Editing a nanobody against a FeoA-like protein

The target is the ferrous iron transporter FeoA-like domain-containing protein.

Target sequence: MKLNQAHILQNYRITSVQEQEKIQRRLEALGILEGTKVVVLNRKSNGSTIIKVRGTRWALGNEIAEGIEVEELKG

Starting nanobody, numbered sequentially rather than by an antibody scheme: QVQLVESGGGLVRTGGSLRLSCAASGSISSYNGMKWYRQAPGLQREWIATIYNRGRTYYASSVEGRFTGSRENEETVYLYLNNLEPEDTAVYYCEVFDLVTRRSYWGQGTQVTVSS

Computed backbone of the complex, before any changes:
């Protein structure tokens, strides 16, 4: 499922980051890449998705989050 | 517009190998990679591999070390399935995400069946 549609307070693993290469590299530098565990903390009314990656919180705009695919982790 | 066709599925015994292919036609410059998914009967579709145009690959833990993805050229990627087990039985799909339209394109799928 797309990260901008993921459920709040659920654990996910990133399966792909489909963004232009420059943006993809910036996301990778933040630890946002394939195989990384992510938790969706909140979603704001402006479409921003707040995530936690390795203890750090990031705000992703809707367009960026739409290009990130995730799968739900059990447990 | 991108059109995708998977092929290479079939029936194999446990421990066997297959090579799947995904052939794309249309604008390649609108995406930066191809993904492989599979769907077993009664289960949700599962991501198994990402193959970027620059050759970087990522795998689901369930297939890492057994499956290998590669890009043959700008239009074609392969997925090598090795040491197959009955739980690998599924329809395998390839997918691309258009970076401009933000739309996913899917192939029709290719059936892989692993017998004991």
């Amino acid at each position: 499922m797309k990260l901008n549609q993921a459920h709040i307070l659920q654990n996910y693993r990133i399966t792909s980051v489909q963004e232009q290469e420059k943006i993809q590299r910036r996301l990778e530098a933040l630890g946002i890449l394939e195989g990384t565990k992510v938790v969706v903390l909140n979603r704001k009314s402006n479409g921003s998705t707040i995530i936690k990656v390795r203890g750090t919180r990031w705000a992703l705009g809707n367009e960026i989050a739409e290009g990130i695919e995730v799968e739900e982790l059990k447990g | 517009q991108v059109q995708l066709v998977e092929s290479g599925g079939g029936l194999v015994r446990t421990g066997g190998s297959l090579r799947l292919s995904c052939a794309a036609s249309g604008s390649i410059s609108s995406y930066n990679g191809m993904k492989w998914y599979r769907q077993a009967p009664g289960l949700q579709r599962e991501w198994i591999a990402t193959i970027y145009n620059r050759g970087r690959t990522y795998y689901a833990s369930s297939v890492e070390g057994r499956f290998t993805g590669s890009r043959e050229n700008e239009e074609t990627v392969y997925l090598y399935l090795n040491n197959l087990e009955p739980e690998d039985t599924a329809v395998y799909y390839c997918e691309v995400f258009d970076l401009v339209t933000r739309r996913s394109y899917w192939g029709q799928g290719t059936q892989v069946t692993v017998s004991s």

All structures and binding outcomes here are computer predictions, not measurements.

The first candidate, F97->Q + R102->Y, ranks far lower than the starting nanobody, which is the initial working design. Both positions lie in CDR3. F97 rests against target Q18 and G67, while R102 forms salt bridges with target E19 and E66 and a hydrogen bond to the backbone of E63. The edits remove a hydrophobic ring and a positive charge, and no reliable binding arrangement is predicted. Either could be responsible.

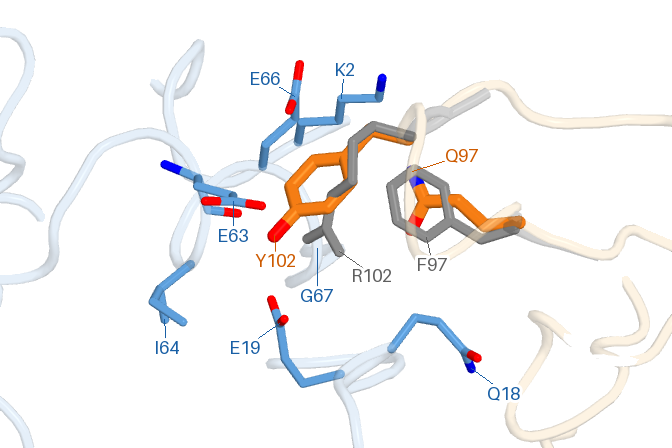
F97->Q + R102->Y near target Q18, E19, E63, E66 and G67, with old side chains gray, new ones orange and target residues blue. The close-ups each come from a single predicted structure, whose polar contacts are dashed; the description keeps to bonds found in a majority of the models.

Y58->R + R102->I also scores far below the working design. In CDR2, the Y58 ring lies against target L33 and E34. Arginine replaces it with a flexible chain, while isoleucine at 102 cannot form salt bridges. The complex becomes too uncertain to show new contacts.

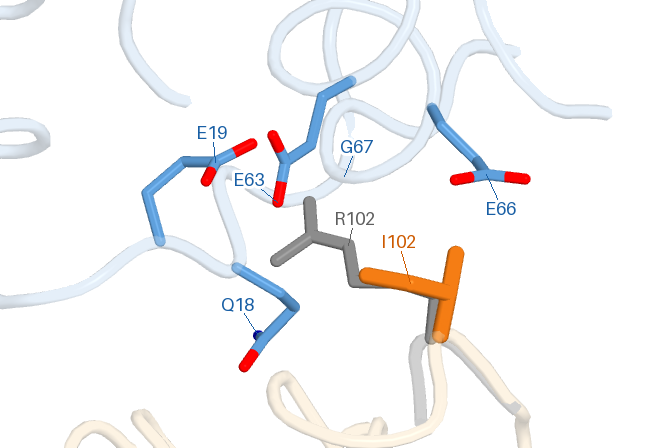
R102->I beside target E19, E63 and E66.

With Y52->F, predicted affinity decreases sharply. This CDR2 tyrosine hydrogen bonds to the backbone of target V17 and to Q24 and E34, and also leans on the latter two. Phenylalanine keeps the ring but yields no dependable placement, which suggests that the hydroxyl helps anchor the binder.

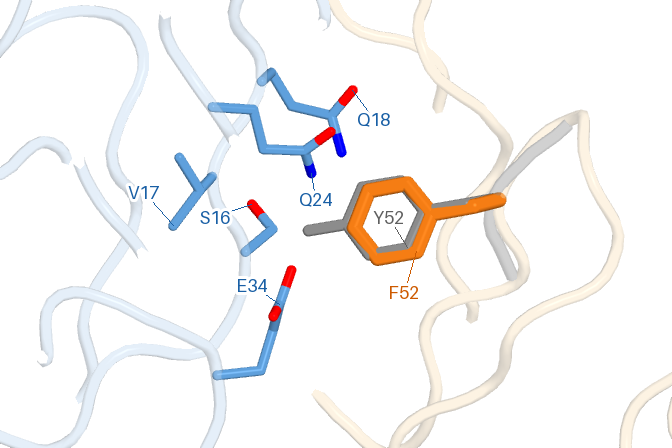
Y52->F among target V17, Q24 and E34.

R102->S on its own is predicted to be severely damaging. Serine has neither the reach nor the charge to pair with target E19 and E66, and the binder's position becomes uncertain. Losing this arginine could therefore be enough to explain the first two candidates.

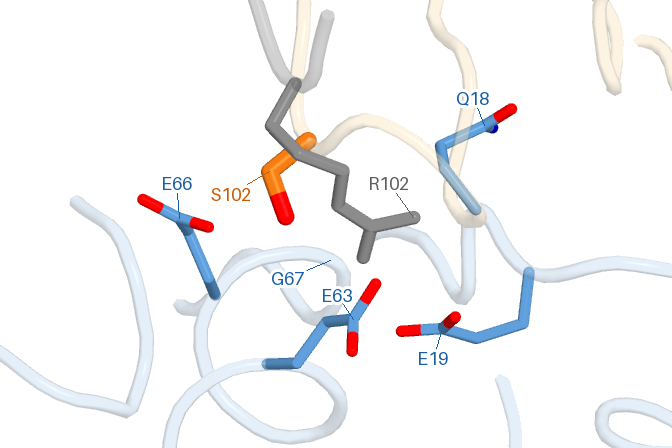
R102->S facing target E19, E63 and E66.

The next candidate, N32->L, ranks lower. N32, in CDR1, hydrogen bonds to the backbone of target E19. Leucine is similar in size but cannot make that bond, and no convincing complex emerges. The position appears to suit a polar amide.

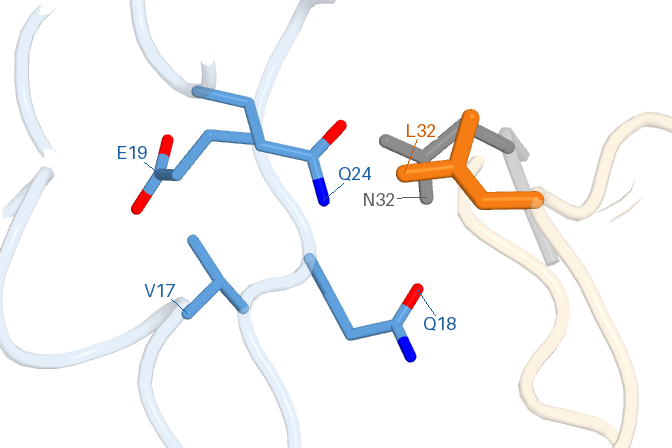
N32->L near target V17, Q18, E19 and Q24.

Y58->F scores above the working design and takes its place. Where tyrosine touches target L33 and E34, phenylalanine touches only E34, and the binder shifts. Binder K35 gains a hydrogen bond and packing with target T15, and framework W47 meets target R13. Meanwhile, binder N32, L99 and R102 lose their interactions with target E19, so that salt bridge is evidently dispensable in this arrangement. The gain may come from the repositioning more than from the ring itself.

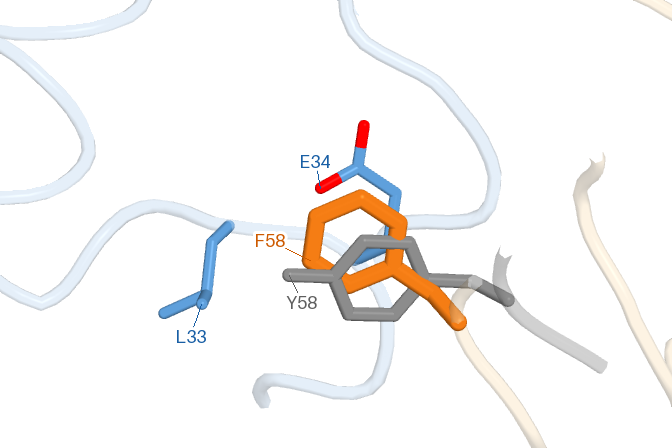
Y58->F beside target L33 and E34.

Made on the new working design with F58, K35->Y + Y52->Q ranks far lower. K35, in CDR1, lies against target strand residues T15 and S16, hydrogen bonds to both and forms a salt bridge with E69. Binder Y52 still bonds to target V17 and E34. The edits take the charge from one position and the ring from the other, leaving no trustworthy fit.

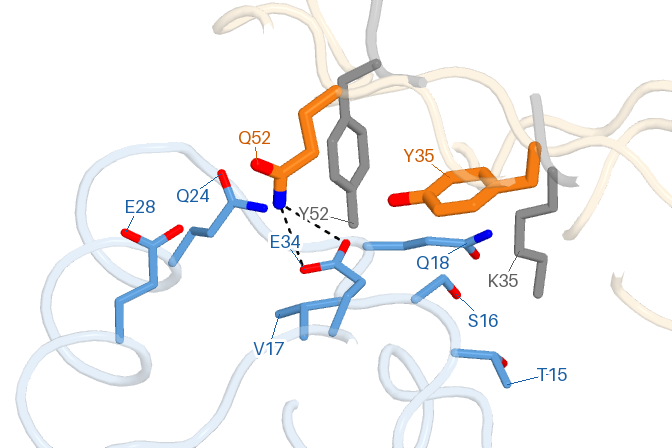
K35->Y + Y52->Q near target T15, S16, V17 and E34.

Taken alone, K35->Y greatly decreases predicted affinity. The binder again lacks a well-defined placement, even with Y52 intact. A bulky, neutral ring probably cannot reproduce the way a slender lysine reaches target T15 and S16 while pairing with E69.

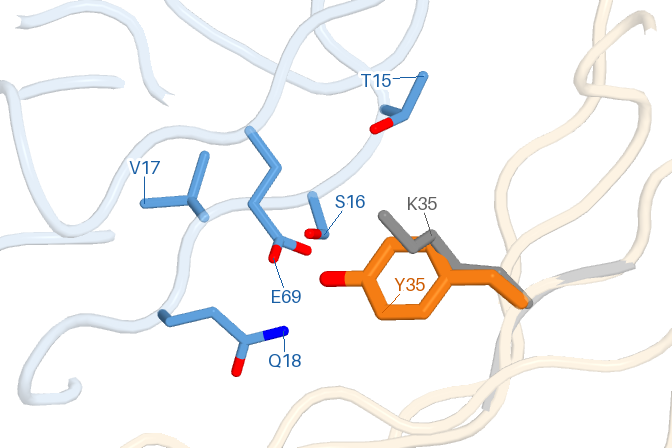
K35->Y among target T15, S16 and E69.

Y52->I + L99->S scores far below the working design. Isoleucine cannot supply tyrosine's hydrogen bonds to target V17 and E34, and serine offers less surface than the CDR3 leucine that rests on target Q18. No clear complex is predicted, and the effects of the two edits cannot be separated.

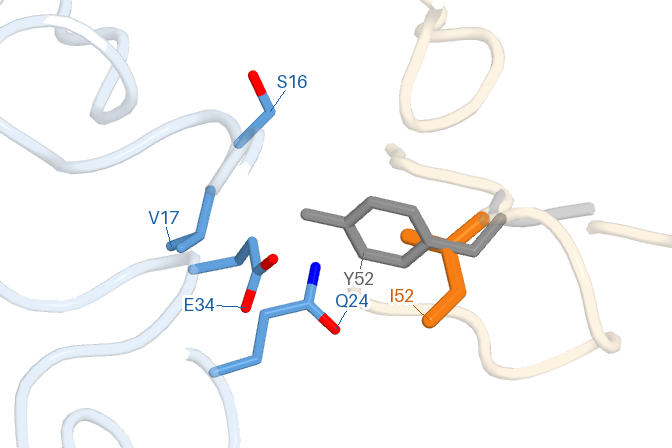
Y52->I near target S16, V17, Q24 and E34.

The pair Y52->K + R56->Y is predicted to be highly damaging. Lysine might in principle pair with target E34, but it lacks the ring that holds a hydroxyl against the V17 backbone. The other CDR2 edit removes the charge that binder R56 uses to pair with target E28. Any replacement contacts are too uncertain to describe.

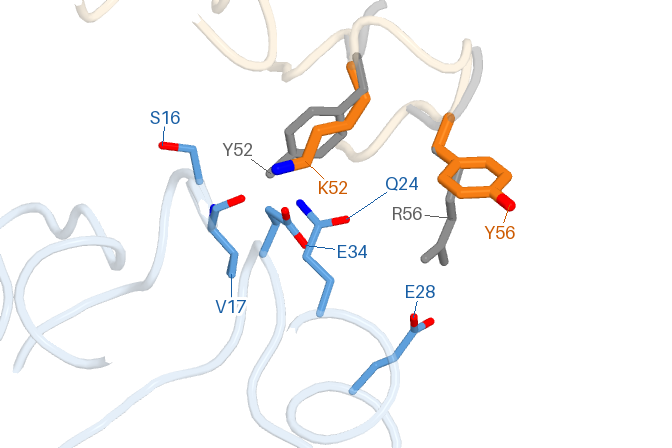
Y52->K + R56->Y beside target V17, E28 and E34.

With N32->T, the candidate ranks lower. In the working design, N32 only grazes target V17, Q18, E19 and Q24, and threonine brushes Q18 alone. Elsewhere, binder K35 loses its hydrogen bond and packing with target S16, although a close approach of like charges, binder E95 and target E69, also disappears. The shorter, branched side chain may act indirectly, by unsettling nearby contacts.

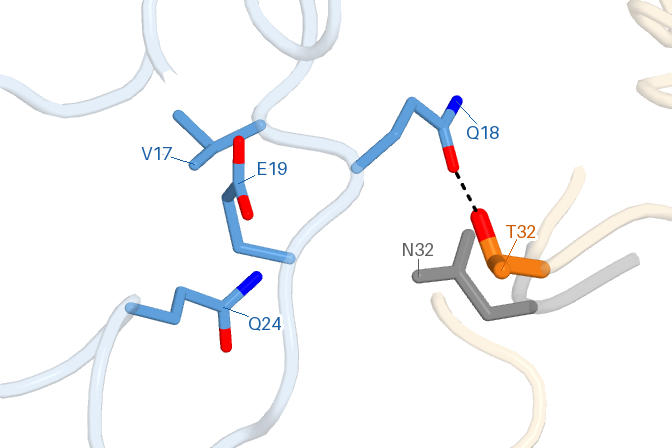
N32->T near target V17, Q18, E19 and Q24.

Predicted affinity decreases steeply for K35->R + T50->P. Arginine keeps the positive charge, yet it lies against target Q18 in place of lysine's contacts with T15, S16 and E69. In CDR2, proline touches target E34 and gives up threonine's hydrogen bond to the T15 backbone. The binder shifts, gaining contacts with target E19, E21 and Q24 while its W47 loses those with target R13 and E71. The lost strand contacts are a plausible cause, though neither edit can be singled out.

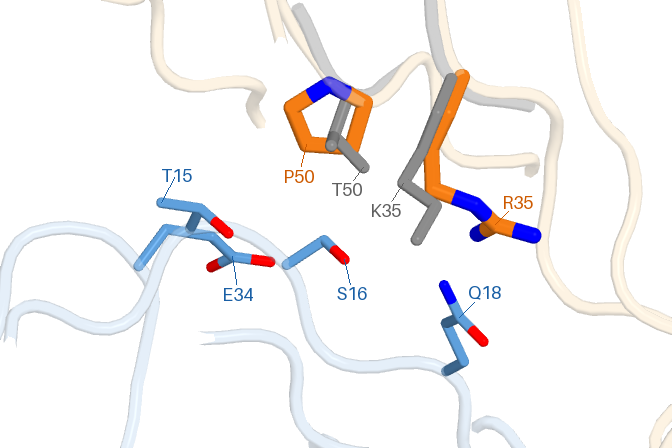
K35->R + T50->P among target T15, S16, Q18 and E34.

L99->I + R102->E ranks far below the working design. Isoleucine changes the shape of the side chain that meets target Q18. Binder R102 now sits near the positively charged target K2, so glutamate might seem a good match, but no reliable arrangement results. Repulsion from target E19, E63 and E66 is one possible reason, although the existing contacts do not settle it.

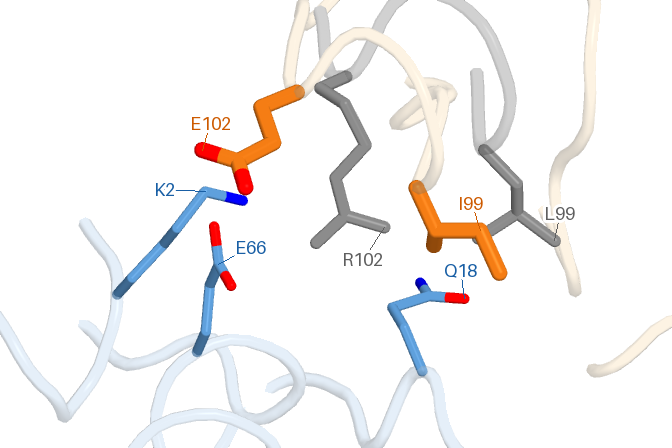
L99->I + R102->E near target K2, Q18 and E66.

K35->Q + Y52->H is predicted to be very damaging. Both new side chains can form hydrogen bonds, yet the binder finds no definite position. Glutamine lacks the charge for target E69, and histidine may be too short to bridge target V17 and E34.

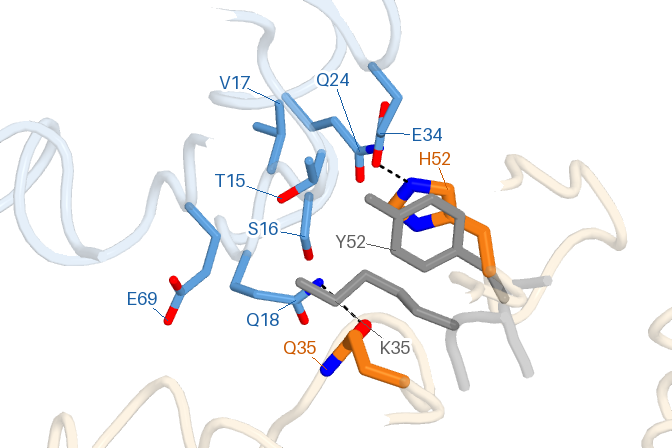
K35->Q + Y52->H beside target T15, S16, V17, E34 and E69.

Y52->F, now made alongside F58, scores far below the working design. Without the hydroxyl, the side chain cannot bond to the target V17 backbone or E34, and the complex is again uncertain. The need for this group seems to survive the binder's shift.

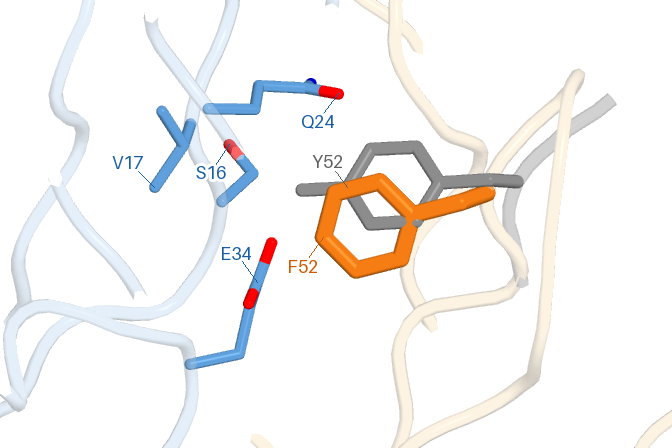
Y52->F among target S16, V17, Q24 and E34.

F58->Y + F97->R ranks higher and becomes the working design. The restored tyrosine lies against target E34, as phenylalanine does. At 97, a ring touching target K2, Q18 and E69 gives way to an arginine that hydrogen bonds to the backbones of target Q18 and E63, rests against Q18 and G67, and forms a salt bridge with E19. Its long chain seems to preserve packing while bringing a positive tip to an acidic region. The binder shifts again: its N32 and K35 engage target Q18, while K35 loses its hydrogen bonds to target T15 and S16 and approaches the like charge of target K2.

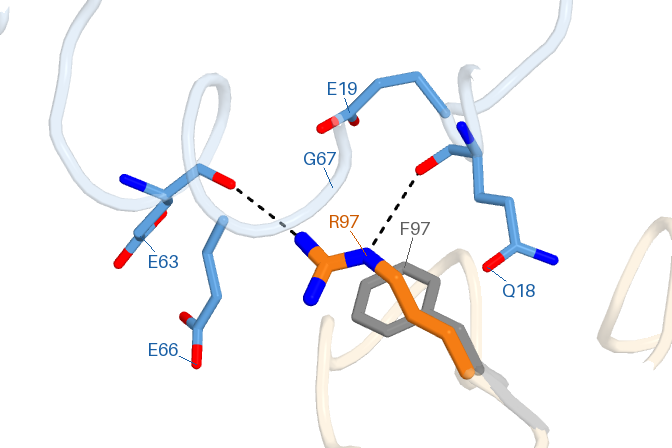
F97->R near target Q18, E19, E63, E66 and G67.

This candidate is the best design overall: QVQLVESGGGLVRTGGSLRLSCAASGSISSYNGMKWYRQAPGLQREWIATIYNRGRTYYASSVEGRFTGSRENEETVYLYLNNLEPEDTAVYYCEVRDLVTRRSYWGQGTQVTVSS

Because position 58 has returned to tyrosine, F97->R is the only difference from the starting nanobody, and that comparison isolates its effect. The design ranks far higher than the start, although its interface is predicted with only moderate confidence.

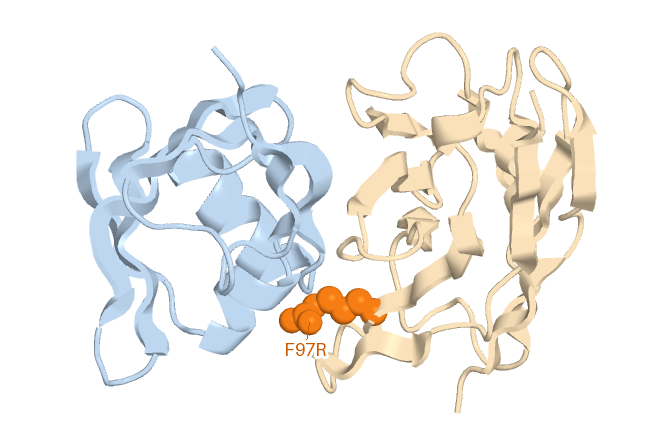
The whole final complex, with the target pale blue, the binder pale orange and the F97->R side chain as orange spheres.

Against this target, the predictions favor long, positive side chains in CDR3, with R97 and R102 meeting the acidic region around target E19 and E63. They favor tyrosine at binder position 52, whose hydroxyl can reach the target V17 backbone and E34, lysine at 35 to pair with target E69, and asparagine at 32 to bond with target Q18 and Q24. Position 58 accepts either tyrosine or phenylalanine against target E34, with phenylalanine ranking higher when F97 is present. Binder L99 covers target Q18 to Q20, and framework Y37, W47 and S61 support the interface around target E69 and E71, though none of these is tested alone.

The predictions disfavor removing the hydroxyl at binder position 52, trading the arginine at 102 for a short neutral residue, placing a bulky ring at 35, or using leucine or threonine at 32. Even conservative swaps at 35 and 52 call for caution, since reach and shape appear to matter along with charge and polarity.